Student: The target is an XRE family transcriptional regulator, with this sequence: MKSNEFLGRLKSMGKNVDWLESQMNESGEQVSRSAIYKKLRGESEFTAQQIKVISKVMNFTNDEMLDIFFEELVS

The binder is a nanobody that starts as: QVQLQESGGGLVQAGGSLRLSCAASGYISSIFIMGWYRQAPGKEREFVAAIIDNVLTSYADSVKGRFTISRDNAKNTVYLQMNSLKPEDTAVYYCAAITFEGSGYTTYWGQGTQVTVSS

This is the structural model for those sequences.
Amino acid sequence: MKSNEFLGRLKSMGKNVDWLESQMNESGEQVSRSAIYKKLRGESEFTAQQIKVISKVMNFTNDEMLDIFFEELVS
Amino acid sequence: QVQLQESGGGLVQAGGSLRLSCAASGYISSIFIMGWYRQAPGKEREFVAAIIDNVLTSYADSVKGRFTISRDNAKNTVYLQMNSLKPEDTAVYYCAAITFEGSGYTTYWGQGTQVTVSS
């Protein structure tokens, strides 16, 4: 995934990983702050449901979601 | 394991229409994204269209308004309706599927189907 673009998008929203953790938990897709950082480092992958929730709360278009999470498919 | 079978390619005149099909079999419940890619001779493979979670769609700019991706869940088949075809659309069209299995994902590819648009 494009982790630098992901973090840049959070920063442009005035938000951080703690905010994202809160949004994910409120949406029923529990993921810890440390688990988010593991996924950003490429040590594991977000699930399909986590990608859907993230895209909703961060207002990703379909094109942005594919580009950020599945860059090998659209580049 | 997912198997993908493309069909519906062929020869068509410019301005014509063609409908591609991609039938998925195997562990189809794990499929999150299905899509179409194309590769013309001497060019890199390029993204055409995708359907995400069976409802959300994305298109390359070069095909927006002309191509439509859809899915028949009962048949586990994805379609690419190609209208207003141009010679530039000539390529081998590949179906792809992204599956989630545990904490990772896997991409499966079809063998491709030739689309040729004559002027």

Tutor: All structures and changes in binding here are computed predictions, not laboratory measurements.

Student: What does F32Y do in the first round?

Tutor: Predicted binding is weaker. Phe32, in the binder's CDR1 loop, rests against the target's Ala48, Lys52 and Phe70. Tyrosine adds only a hydroxyl, which may be hard to accommodate among those largely nonpolar contacts. The variant has no reliable pose to confirm that, and the starting design remains the running best.

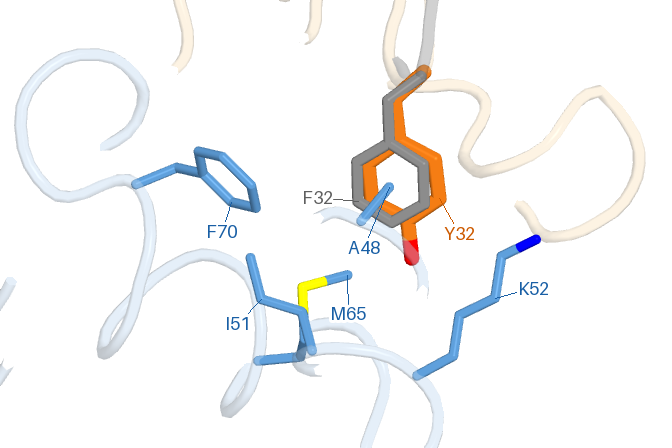
F32Y, with the old side chain gray, the new one orange, and target residues including Ala48, Lys52 and Phe70 blue. Here and below, any dashes link polar atoms that lie close in one sampled model; the text follows the consensus of the predictions, so the two can differ.

Student: And I52M, in CDR2?

Tutor: This also weakens predicted binding, so isoleucine stays. The binder's Ile52 lies against Met65 and Leu66 on a target helix. Methionine is hydrophobic too, but longer and more flexible, so it may cost more to hold in place. Its own contacts are uncertain.

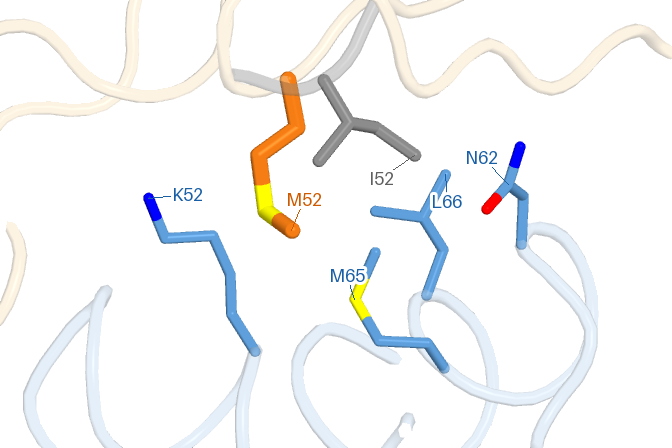
I52M beside the target's Lys52, Asn62, Met65 and Leu66.

Student: Round three makes F100W, in CDR3. How does it fare?

Tutor: Predicted binding is stronger, making this the running best. The binder's Phe100 touches the target's Thr47, Ala48, Ile51 and Phe70, whereas the broader tryptophan lies along the target loop of Glu45, Phe46 and Thr47. Meanwhile the binder's Tyr105 trades its hydrogen bond to target Glu72 for bonds to the backbone of Phe46 and Ala48, and reaches Ile51. The benefit may come partly from how the two rings settle together.

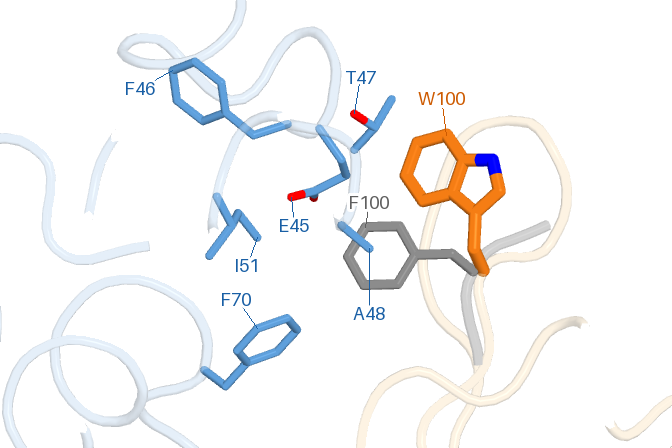
F100W with the target's Glu45, Phe46, Thr47, Ala48, Ile51 and Phe70.

Student: With Trp100 carried forward, what about D53N?

Tutor: Binding is predicted to be far weaker, and the edit is dropped. Asp53, in the binder's CDR2, forms a salt bridge with the target's Lys52. Asparagine has nearly the same shape without the negative charge, which suggests that the charge matters, although the variant cannot be placed with confidence.

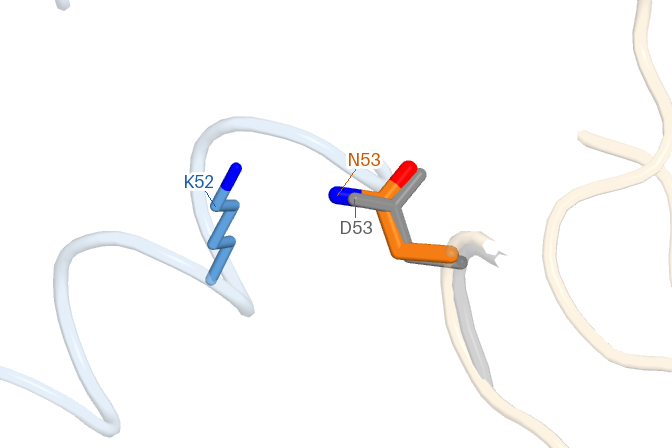
D53N next to the target's Lys52.

Student: What happens when F32Y and I52F come together?

Tutor: The pair gives much weaker predicted binding, and neither is kept. In the running best, the binder's Phe32 touches target Ala48, Ile51, Lys52 and Phe70, but Tyr32 retains only Ala48. The binder's new Phe52 contacts all of those, keeping target Met65 and leaving Leu66, so it may be crowding its neighbour out. The binder's Tyr105 also loses its hold on target Ala48 and Ile51. We cannot divide the blame between the edits.

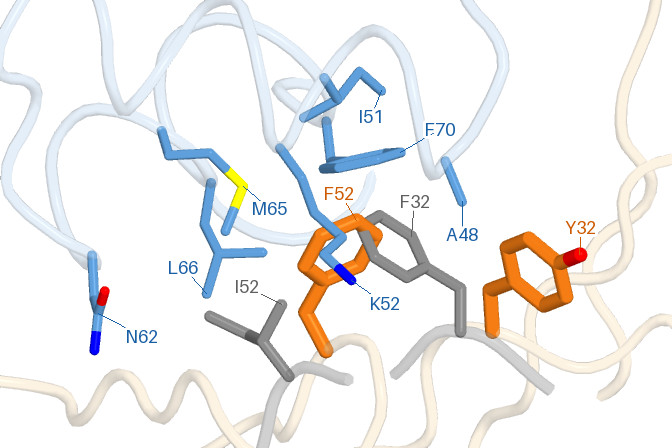
I52F and F32Y among target residues including Ala48, Ile51, Lys52, Met65 and Phe70.

Student: Round six pairs L56D with I98V. What is the result?

Tutor: Stronger predicted binding, and both edits join the running best. In the binder's CDR2, Asp56 touches target Asn62 as leucine did, and a polar side chain may suit that amide better. In CDR3, the smaller Val98 keeps target Leu73 but loses Phe70 in this structure. No new contact explains the gain, and neither edit can be credited alone.

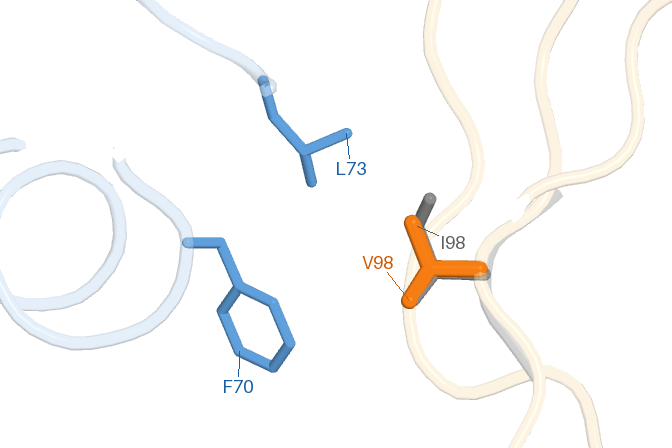
I98V near the target's Phe70 and Leu73.

Student: How about T107V on that design?

Tutor: Predicted binding becomes far weaker, so threonine stays. Thr107, in the binder's CDR3, only grazes target Leu73. Valine swaps its hydroxyl for a methyl and sits against the charged target Glu72. Contacts also shift elsewhere: the binder's Phe32, Phe47 and Asp56 lose the target's Ile51, Val74 and Asn62 respectively, while new contacts form with target Leu66 and Ser75. Perhaps this small edit changes how the whole binder sits.

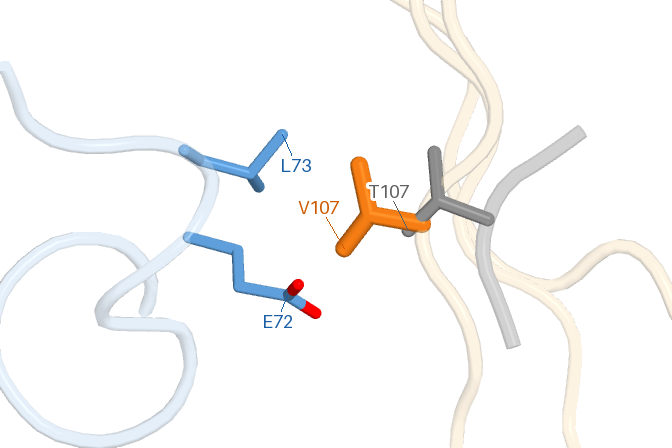
T107V beside the target's Glu72 and Leu73.

Student: What do S58V and Y105M do as a pair?

Tutor: They greatly weaken predicted binding and are discarded. Valine cannot reproduce the hydrogen bond from the binder's Ser58, in CDR2, to target Asp63. Methionine lacks the ring and hydroxyl of the binder's Tyr105, which lies against target Glu45, Ile51 and Phe70 and bonds to the nearby backbone. Either loss could matter, and there is no trustworthy pose to inspect.

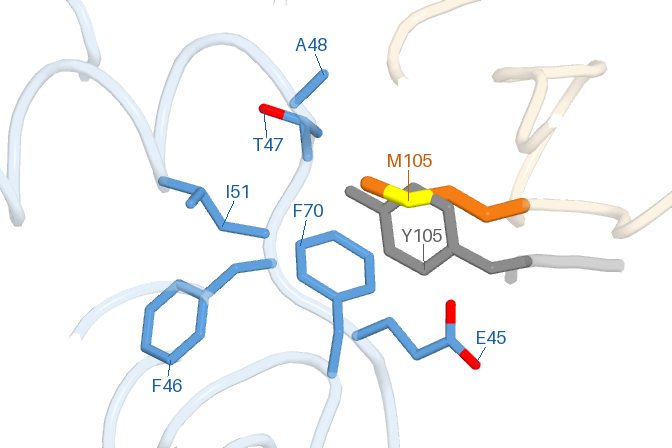
Y105M with target residues including Glu45, Phe46, Ala48, Ile51 and Phe70.

Student: And D56E in round nine?

Tutor: Predicted binding is about the same, so the running best keeps Asp56. Glutamate carries the same charge on a longer arm, still touches the target's Asn62, and adds a hydrogen bond to it. An extra bond need not help, perhaps because it only replaces bonds to water.

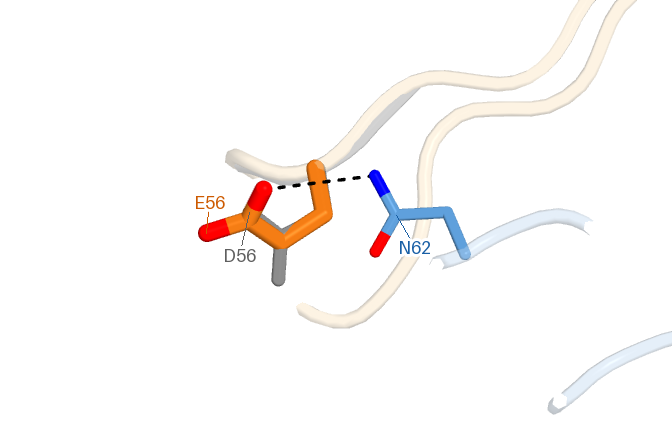
D56E next to the target's Asn62.

Student: What follows from S58G with S103P?

Tutor: Far weaker predicted binding, and neither carries forward. Glycine removes the binder hydroxyl that bonds to target Asp63. The binder's Ser103 hardly reaches target Glu45, but proline there could restrict the shape of CDR3. Both explanations are tentative, since the modelled complex is unreliable.

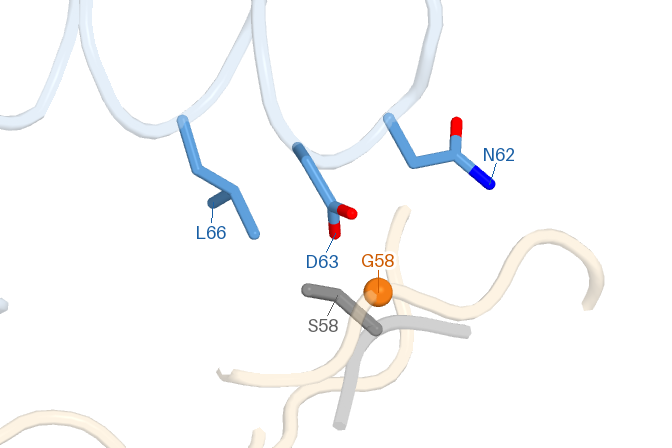
S58G near the target's Asn62, Asp63 and Leu66.

Student: How does F32S compare with the running best?

Tutor: It is expected to bind much more weakly and is set aside. A small polar serine probably cannot fill the space that the binder's Phe32 occupies among target Ala48, Ile51, Lys52 and Phe70. Where this variant would sit is unclear.

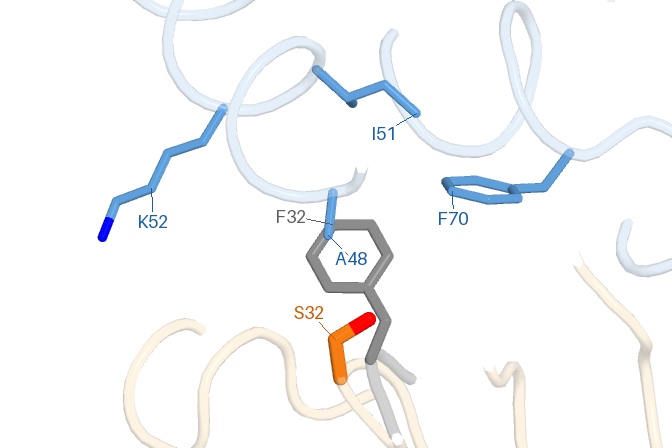
F32S with the target's Ala48, Ile51, Lys52 and Phe70.

Student: Round twelve is D53F. What happens?

Tutor: Predicted binding is weaker, and aspartate stays. The new ring touches the target's Ala48 and Lys52 but cannot form a salt bridge, and the binder's Phe32 loses contact with target Ile51 and Lys52. The added nonpolar surface apparently fails to repay those losses.

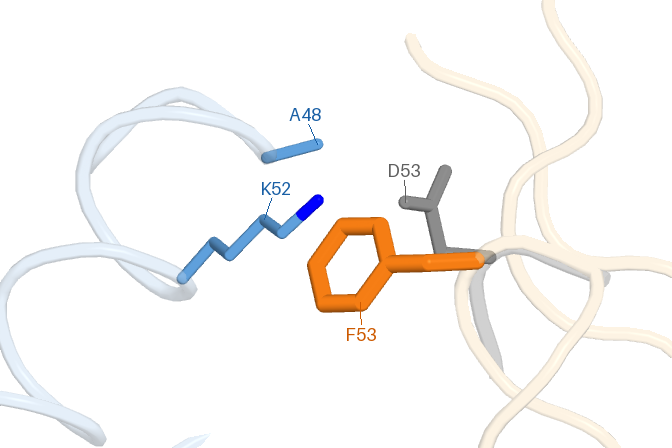
D53F beside the target's Ala48 and Lys52.

Student: What about W100F together with S103A?

Tutor: This pair is far weaker in predicted binding, so the running best stands. The binder's Phe100 leaves target Glu45 and Phe46 for Ala48 and Phe70, and its Tyr105 loses the hydrogen bonds to the target backbone. The binder's Ala103, like serine, only brushes target Glu45. Much of this reverses round three, which points toward the loss of tryptophan, though S103A may contribute.

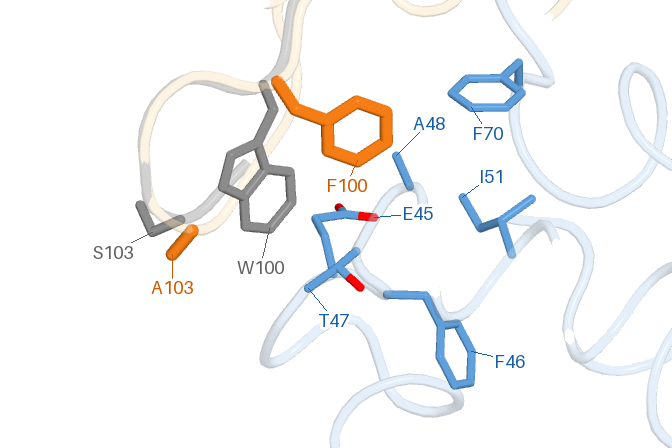
W100F and S103A with target residues including Glu45, Phe46, Thr47, Ala48 and Phe70.

Student: And S103K with Y105D?

Tutor: Here too predicted binding is far weaker, and both are dropped. Aspartate removes the binder ring that covers target Ile51 and Phe70, and could put a negative charge near target Glu45. Lysine might in principle pair with that glutamate, but no dependable pose emerges to show what either edit does.

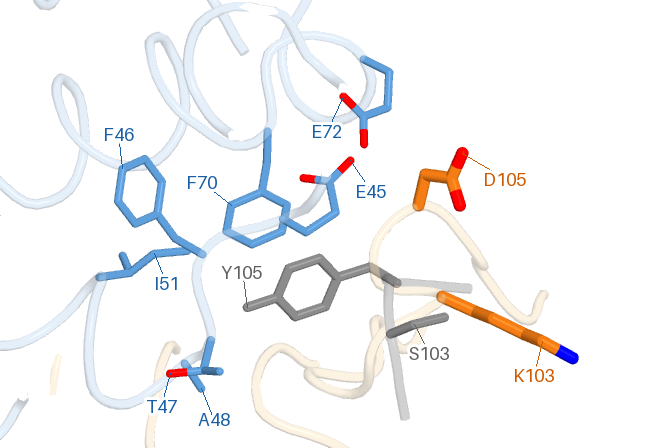
Y105D and S103K laid onto the earlier design's pose, near target residues including Glu45, Ile51, Phe70 and Glu72.

Student: What does D53W give?

Tutor: Weaker predicted binding, so it is not kept. Tryptophan spreads over the target's Ile51, Lys52 and Met65, but the salt bridge goes, and the binder's Phe32 again loses target Ile51 and Lys52. Both aromatic replacements cost less than asparagine did on an earlier design, so their packing may partly offset the missing charge.

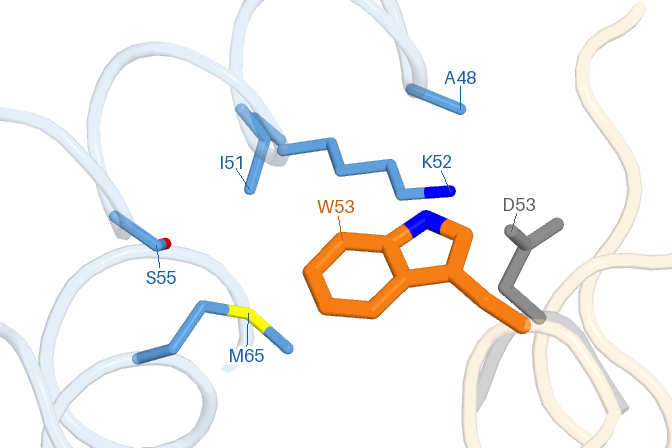
D53W among target residues including Ile51, Lys52 and Met65.

Student: How does F32V do in round sixteen?

Tutor: Binding is computed to be weaker, and phenylalanine stays. Valine is hydrophobic but short, reaching only the target's Ala48 and giving up Ile51, Lys52 and Phe70. The binder's Asp53 also stops packing against target Lys52. Position 32 seems to need reach as well as nonpolar character.

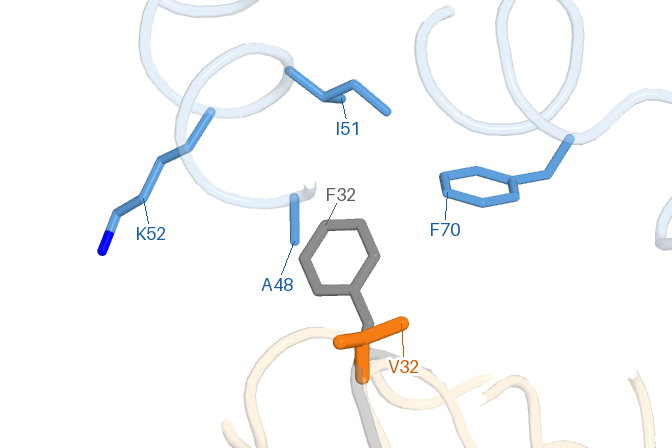
F32V beside the target's Ala48, Ile51, Lys52 and Phe70.

Student: What about Y105W?

Tutor: Predicted binding is stronger, and this becomes the running best. The binder's Trp105 keeps tyrosine's contacts with target Glu45, Ile51 and Phe70, along with a hydrogen bond to the Phe46 backbone. It adds packing against target Thr47 and Ala48, and its own backbone bonds to Glu45. The hydrogen bond to target Ala48 disappears, as does a salt bridge from the binder's Lys64 to target Asp63. A larger ring that can still donate a hydrogen bond plausibly outweighs those losses.

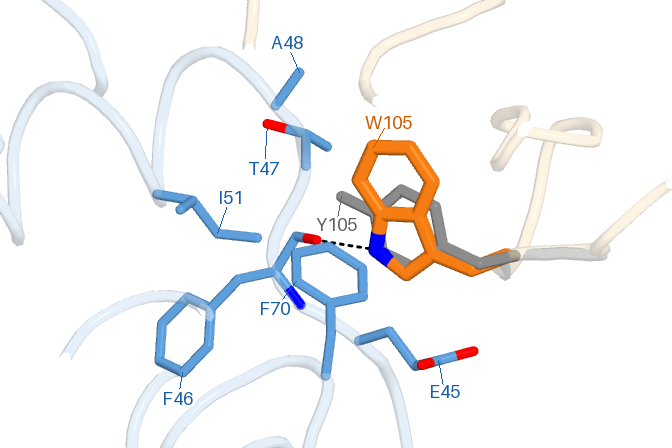
Y105W with the target's Glu45, Phe46, Thr47, Ala48, Ile51 and Phe70.

Student: With Trp105 in place, what does F32D do?

Tutor: It makes predicted binding far weaker and is rejected. Aspartate scarcely touches the target's Ala48 and loses Ile51, Lys52 and Phe70. Despite the nearby lysine, no salt bridge forms from this position, probably because a short, charged side chain fits poorly in such a nonpolar spot.

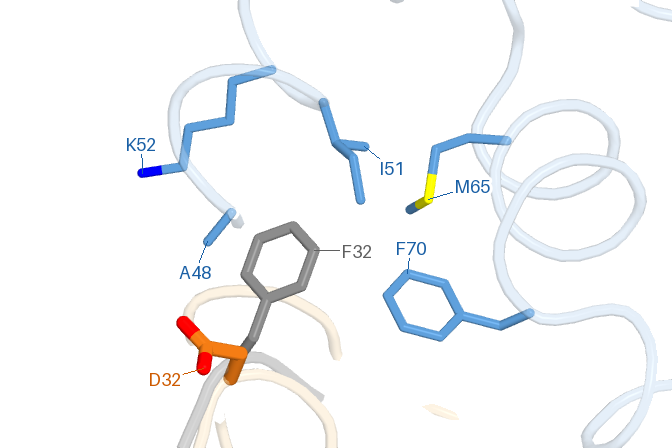
F32D near target residues including Ala48, Ile51, Lys52 and Phe70.

Student: Which design is best overall?

Tutor: The one from round seventeen, carrying L56D, I98V, F100W and Y105W. Its modelled interface is confident, and its predicted binding is far stronger than the starting design's. Its sequence is: QVQLQESGGGLVQAGGSLRLSCAASGYISSIFIMGWYRQAPGKEREFVAAIIDNVDTSYADSVKGRFTISRDNAKNTVYLQMNSLKPEDTAVYYCAAVTWEGSGWTTYWGQGTQVTVSS

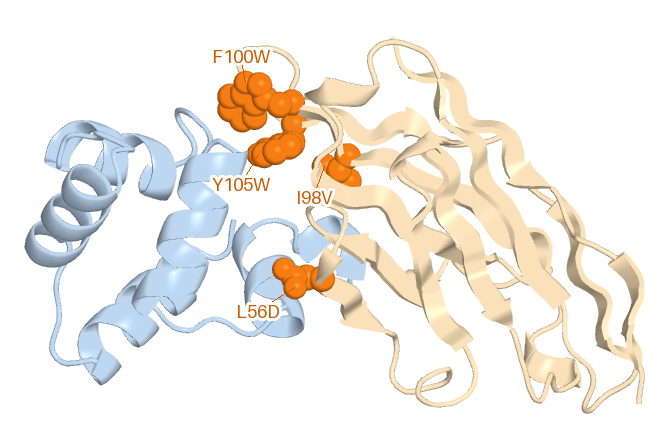
The whole final complex, with the target pale blue, the binder pale orange and the side chains changed by L56D, I98V, F100W and Y105W as orange spheres.

Student: So what does this target want from a binder?

Tutor: The predictions favor tryptophans at binder positions 100 and 105, along the target loop from Glu45 to Thr47. They favor phenylalanine at 32, against the target's Ala48, Ile51, Lys52 and Phe70, and aspartate at 53 to pair with that lysine.

Around this core, the favored binder has Ile52 against target Met65 and Leu66, Ser58 bonded to target Asp63, and either acidic residue at 56 beside target Asn62. Its Val98 touches target Phe70 and Leu73 in the final structure, though the support for Ser58, Val98 and an acid at 56 comes from paired edits. The binder's framework residues Tyr37 and Phe47, never varied, hold target Leu73 and Val74.

In the binder, the predictions argue against smaller or more polar residues at 32, losing the charge at 53, methionine at 52 and valine at 107. Less directly, they also caution against removing the hydroxyl at 58 or the aromatic ring at 105.